Shaping a minibinder against a bacterial multiubiquitin domain

An aspartate sits on a strand near the end of the target chain, in a patch that also holds two glutamates, an asparagine, a tyrosine and several small nonpolar side chains. That patch is our site, and it belongs to a bacterial multiubiquitin domain-containing protein. Nobody has measured binding here: every structure and outcome comes from a structure prediction model.

The target sequence is: MAKDEYIIAVNATEYTLENETVTYEQVVKLAYPDAEIGGNNTFAVTFEHAKEPKQGTLAEGGSVQVKKRNTEFDVVPANRA

The 66-residue minibinder starts as: NSFKFRAMGEEFDSLEEMLEFFEFERYELRKAIRGASPEERKFLIREYEEVAQYILATRELIALLN

The two are predicted to dock like this:
């Protein structure tokens, strides 16, 4: 075991990261690789089973400390007409 | 007088019941996506997004009414 690994899920797809700090931009890009952050598209991001806070909403510009396993992110488009 | 909440072709007697239903659906979809082929996953992820939207909306309604 050469380095720390953090296995998270984003919209139920697992990803392995090397840093326990996970940002809004990282999560959105994992879910929607072609997304333009800061444009007309915004995303609602929620999480569960993180370190502290254990669950909540991840706002644009924010970050979450994740556990080595089982931290779940849900990312959905926040559609504004 | 029976007041019903409707979503995705289902009827519920309360917002709490609706939330529980969609949280269970999300859990089931998480399991299905984990075991799915690439083609199945694409379809399941679209359903997952819809369910996640309903959970978010339902939680907001509960907070608003409390």
């Amino acid at each position: 075991m050469a380095k720390d690994e953090y296995i998270i899920a984003v919209n139920a797809t697992e990803y392995t990261l090397e840093n326990e700090t996970v940002t809004y931009e990282q999560v959105v890009k994992l879910a929607y690789p072609d997304a333009e952050i800061g444009g007309n598209n915004t995303f609602a991001v929620t999480f569960e089973h993180a370190k502290e806070p254990k669950q909540g909403t991840l706002a644009e510009g924010g970050s979450v400390q994740v556990k080595k396993r089982n931290t779940e992110f849900d990312v959905v488009p926040a559609n504004r007409a | 007088n029976s007041f019903k909440f409707r979503a995705m072709g289902e009827e519920f007697d309360s917002l709490e019941e609706m939330l529980e239903f969609f949280e269970f659906e999300r859990y089931e979809l998480r399991k299905a996506i984990r075991g799915a082929s690439p083609e199945e996953r694409k379809f399941l992820i679209r359903e997952y997004e819809e369910v996640a939207q309903y959970i978010l909306a339902t939680r907001e309604l509960i907070a608003l009414l409390n």

The model cannot place this starting design on the target with any confidence. Every mutation below is in the binder, and each variant is built on the best design so far and compared with it.

What does E49Y do in the binder's second helix? It ranks lower. An aromatic ring replaces a negative charge, but neither version has a reliable position on the target, so there are no contacts to explain the drop.

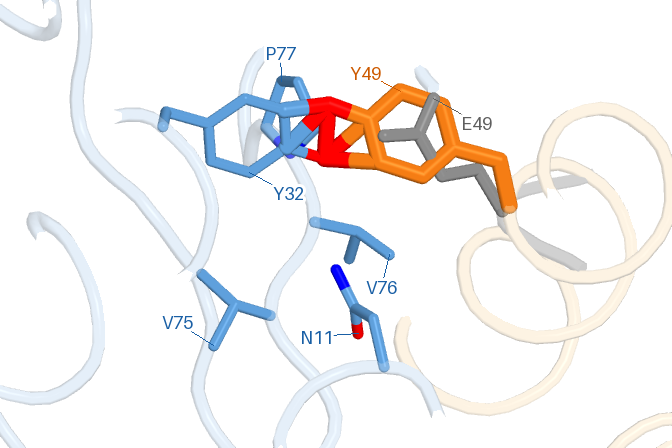
E49Y near target N11, Y32 and V76, with the old side chain in gray, the new one in orange and target residues in blue. Only one of the repeated predictions is pictured each time, with dashes for its possible hydrogen bonds; the text counts only contacts that most of the models share.

How about I33Y in the first helix together with Q53F in the second? The pair is disfavored by the calculation. Two added rings leave the docking uncertain, and their effects cannot be separated.

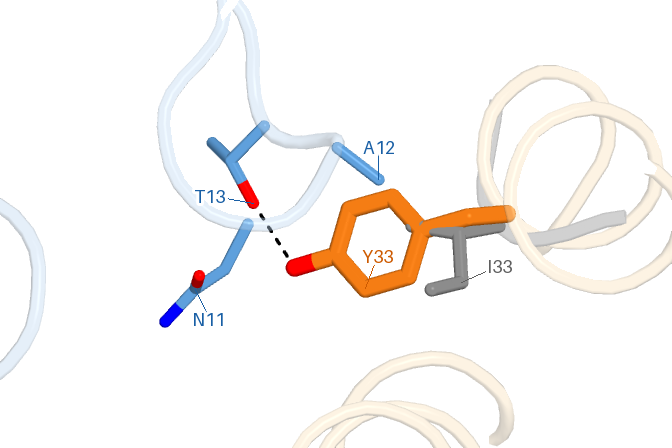
I33Y with target N11, A12 and T13.

What happens with A52G, in the second helix? It is expected to hurt. Glycine tends to destabilize helices, which may be the reason, though the binder still has no dependable interface to inspect.

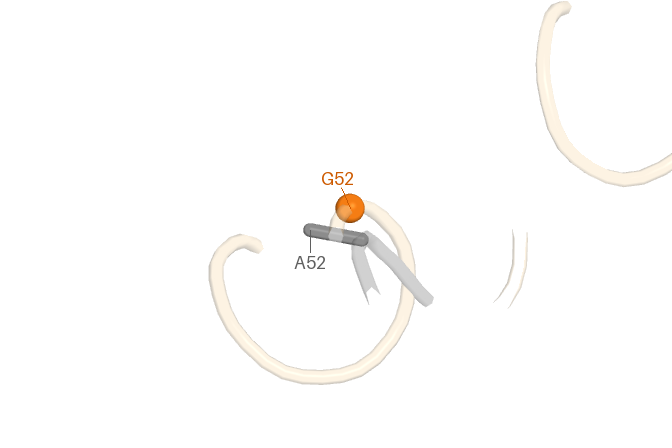
A52G, with the old binder laid onto the new pose and no target residue close enough to draw.

Does K4S, in a loop near the start of the binder, matter? It is predicted to be harmless, ranking about the same. Removing this positive charge leaves the placement unresolved, and the lysine stays.

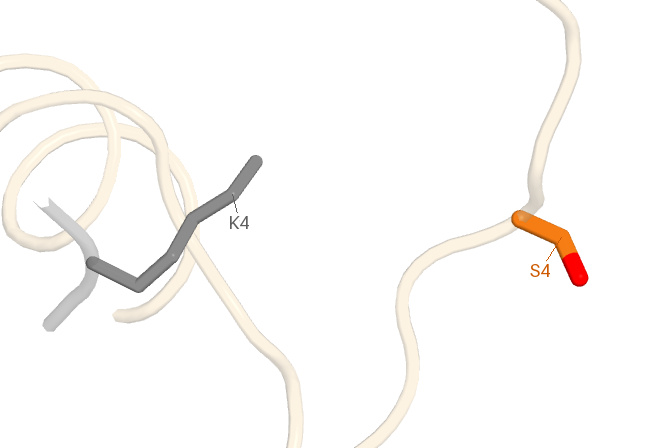
K4S, with the old binder laid onto the new pose and no target residue nearby.

What about R30H and R59T, one in each helix? This variant is a poorer predicted binder. It gives up two arginines, but with no trustworthy complex, neither loss can be singled out.

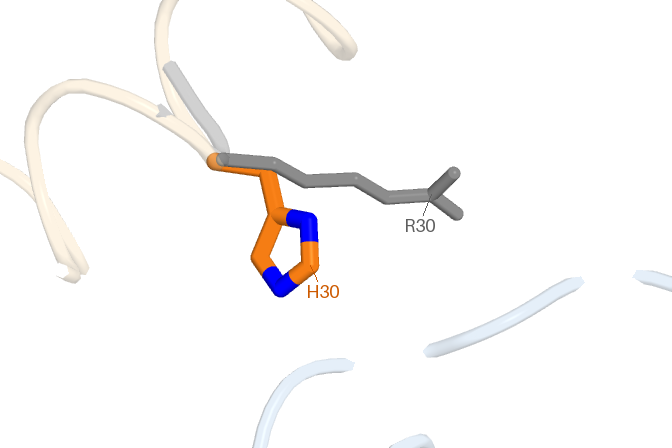
R30H, with the old binder laid onto the new pose and no target residue within drawing range.

How does R26N fare in the first helix? It ranks lower. A short, neutral amide replaces a long, positive side chain, which may be a poor trade against an acidic site, although the docking is too uncertain to tell.

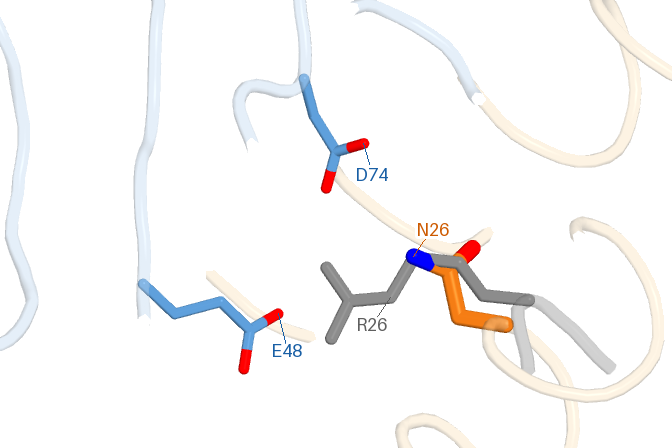
R26N with target E48 and D74.

What does L56K bring to the second helix? The calculation disfavors it. The binder remains unsettled with a flexible, charged lysine in place of leucine, so the starting design is still the best design so far.

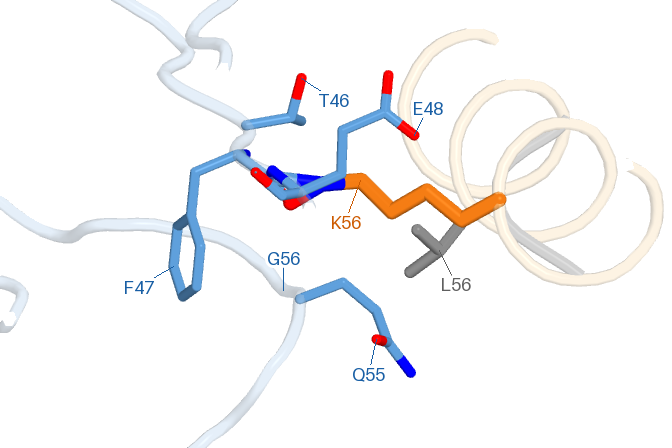
L56K, with the old binder laid onto the new pose, near target T46, F47 and E48.

What if E49D shortens the acid in the second helix? That is predicted to be harmful. Aspartate keeps the charge but suits helices less well than glutamate, a possible cause that no reliable contacts can confirm.

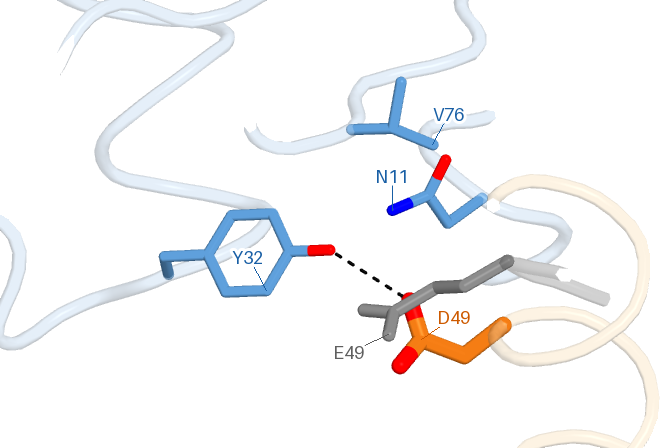
E49D with target N11, Y32 and V76.

And L56H? It ranks far higher and becomes the best design so far. The binder now docks convincingly, with H56 resting against the target's A44 and V76. Since neither leucine nor lysine achieves this, a flat ring may be what suits these small nonpolar residues.

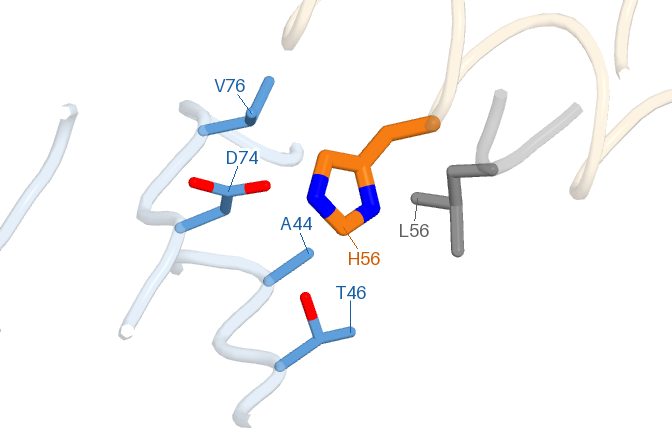
L56H with target A44, T46, D74 and V76.

What is the effect of Y48F, in the second helix? It is a far poorer predicted binder. The binder's Y48 lies against the target's N11, A12 and D74 and forms a hydrogen bond with D74. Phenylalanine keeps the ring but lacks the hydroxyl, and confidence in the docking collapses. That hydrogen bond probably helps hold the binder in position.

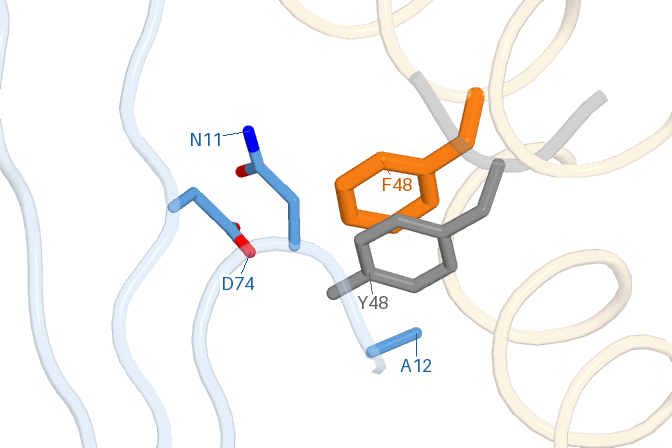
Y48F with target N11, A12 and D74.

How does A52L, a turn along the same helix, compare? It is favored by the calculation and is carried forward. Alanine only grazes the target's D74 and V76, whereas leucine packs against both. The larger side chain seems to fill space that alanine leaves open.

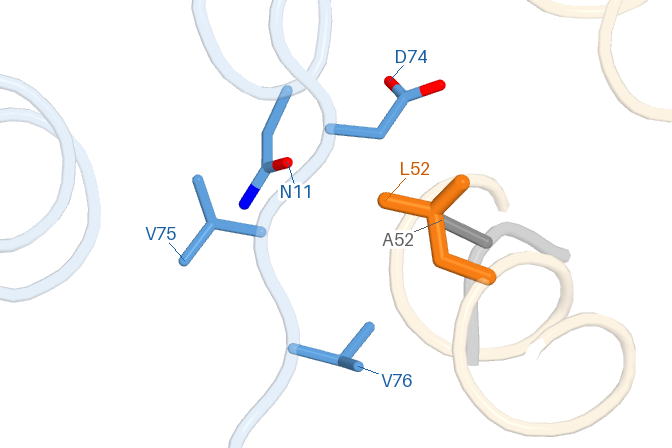
A52L with target N11, D74, V75 and V76.

Does R26K change anything in the first helix? It is expected to help, and it joins the best design so far. Arginine forms salt bridges with the target's E48 and D74. Lysine keeps the one to D74, while the binder's neighboring Y27 comes to rest on E48. The slimmer tip of lysine may make room for that ring while preserving the positive charge.

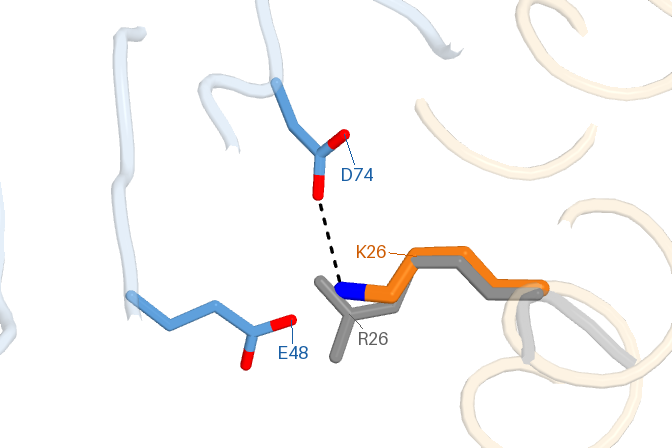
R26K with target E48 and D74.

What about R30Y, one turn further on? It ranks lower. The binder's R30 forms salt bridges with the target's E48, E72 and D74 and also lies along E72. Tyrosine touches A12 and E72 and hydrogen bonds to E72, but the salt bridges go, as does the contact between binder Y27 and target E48. A neutral hydroxyl appears to be only a partial substitute for a positive charge among these acids.

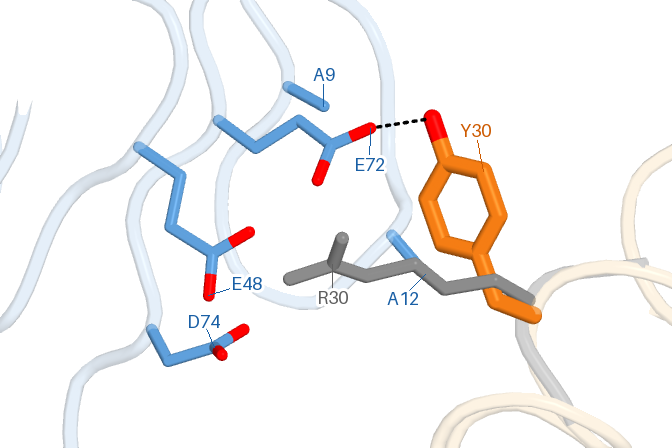
R30Y with target A12, E48, E72 and D74.

How do R30I and L52M do together? The calculation strongly disfavors them, and the binder no longer has a credible placement. Isoleucine cannot form the salt bridges of R30, and methionine replaces the leucine packed against the target's D74 and V76. The lost charge is a plausible cause, but this variant cannot divide the blame.

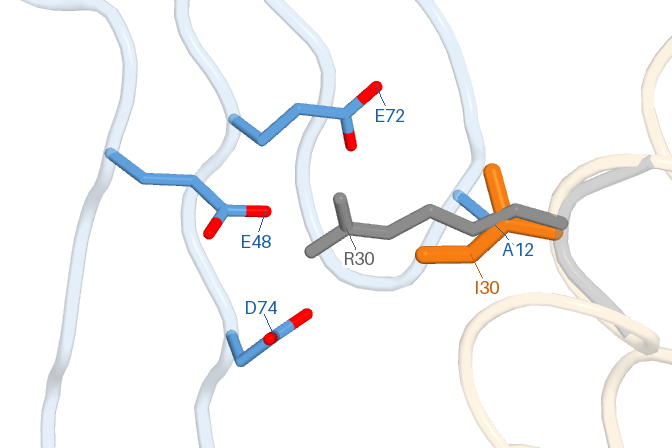
R30I, with the variant laid onto the earlier design's pose, near target A12, E48, E72 and D74.

What does R30L do alone? It is predicted to be very harmful. Leucine reaches only the target's A12, leaving the acids without their arginine partner. The binder's Y27 also loses touch with target E48, and its I33 with target A12. Leucine offers neither a charge nor a hydrogen bond, which may be why it costs more than tyrosine.

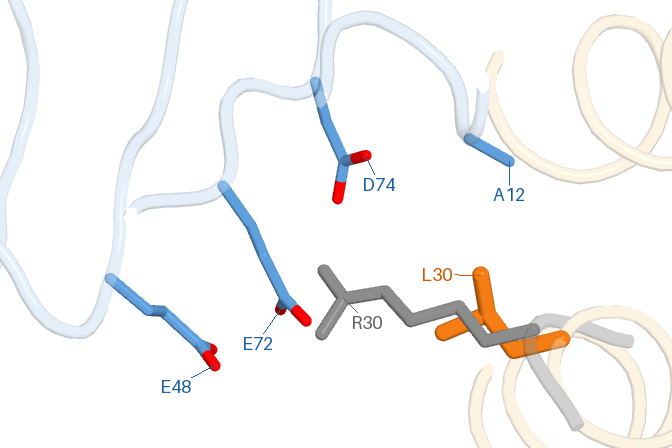
R30L with target A12, E48, E72 and D74.

What happens when A32L in the first helix is paired with E49Y in the second? The result is a better predicted binder, and both mutations are kept. Binder position 32 makes no consistent contact with the target as either alanine or leucine. E49 only brushes the target's N11, while Y49 packs against N11 and Y32 and hydrogen bonds to the backbone of A31. The binder's L52 also shifts, gaining N11 and losing V76.

These contacts make Y49 a tempting explanation, but neither mutation is tested alone on this design. E49Y by itself ranks lower on the starting sequence, so its value may depend on an interface already being in place, or on L32.

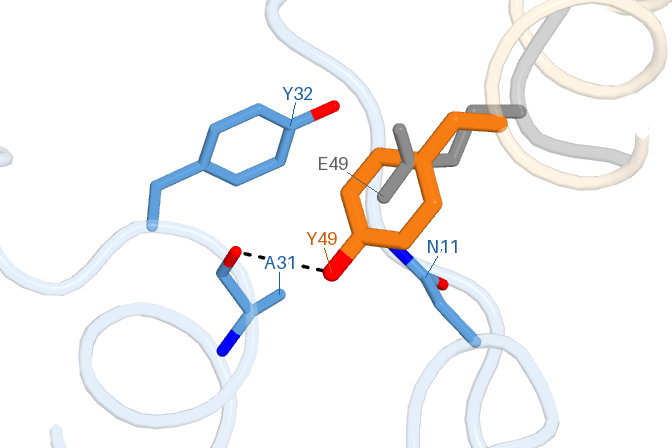
E49Y with target N11, A31 and Y32.

Does A57N, in the second helix, make a difference? It is predicted to be neutral. Neither side chain keeps up a contact with the target, which fits the unchanged ranking, and alanine stays.

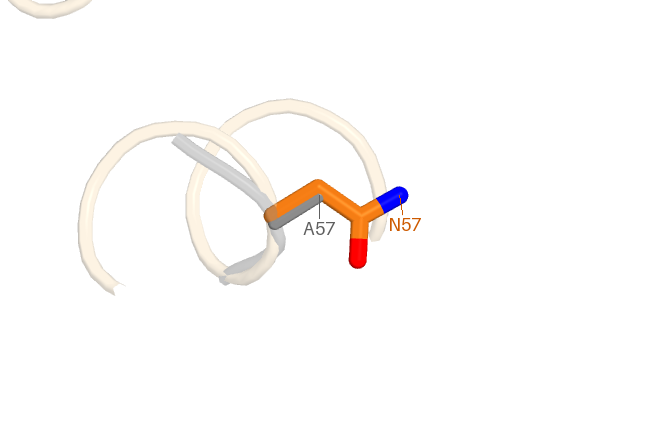
A57N, with no target residue close enough to draw.

How does L52F fare? It ranks far lower. Leucine fits against the target's N11 and D74, but with phenylalanine the model loses confidence in the complex. Given that leucine also outranks alanine, this space seems to take a medium side chain, and a rigid ring may be too bulky.

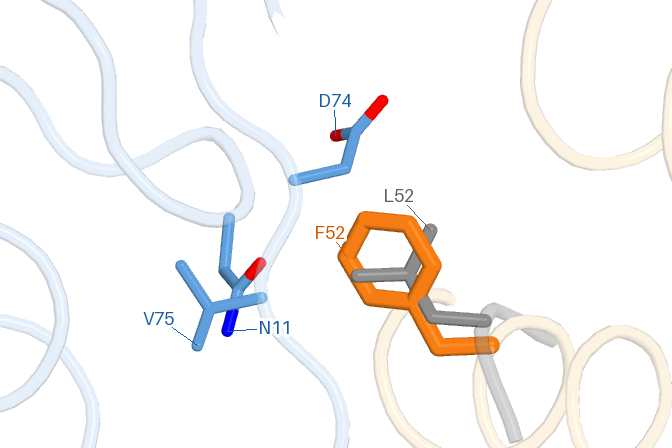
L52F with target N11, D74 and V75.

What comes of H56Y? It ranks about the same, so histidine remains. In this design H56 sits against the target's V76 and A78, and tyrosine keeps both contacts while adding A44. The extra contact brings no clear predicted gain, consistent with either flat ring serving here.

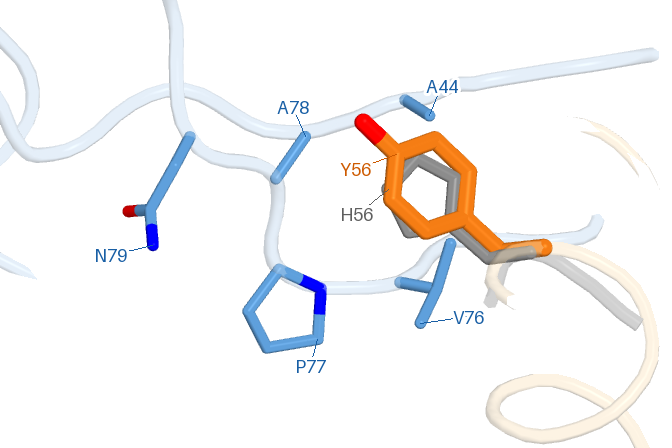
H56Y with target A44, V76, P77 and A78.

The best design overall carries R26K, A32L, E49Y, A52L and L56H. It ranks far higher than the start, and its interface is predicted with confidence.

Its sequence is: NSFKFRAMGEEFDSLEEMLEFFEFEKYELRKLIRGASPEERKFLIREYYEVLQYIHATRELIALLN

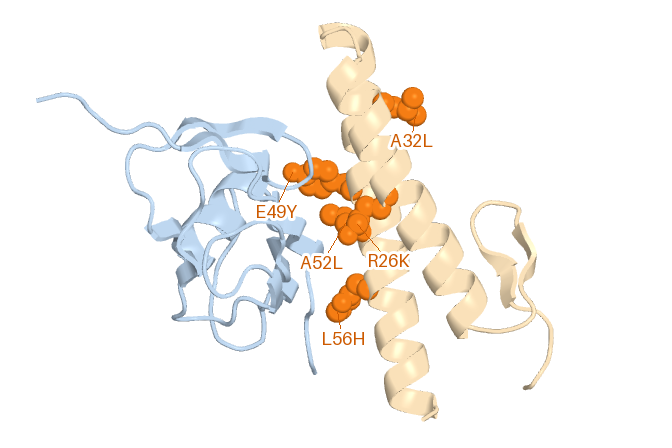
The final complex, with the target in pale blue, the binder in pale orange and the side chains that differ from the start as orange spheres.

So what does this target want? The predictions favor positive charge on the binder's first helix, facing the target's acids. In the final model, K26 forms salt bridges with both E48 and D74, and R30 with E48, E72 and D74. Beside them, binder Y27 packs against and hydrogen bonds to target E48, and binder I33 covers target A12, though neither is tested alone.

On the second helix, the predictions favor a tyrosine at 48 to hydrogen bond with the target's D74, a medium nonpolar side chain such as leucine at 52, and a histidine or tyrosine ring at 56 over the target's V76 and A78. Binder Q53 also rests on V76. Y49 extends the interface to the target's A31 and Y32, although its predicted benefit is seen only together with L32.

The changes the predictions argue against most clearly are removing the charge at binder position 30, dropping the hydroxyl at 48, putting phenylalanine at 52, and going back to leucine at 56.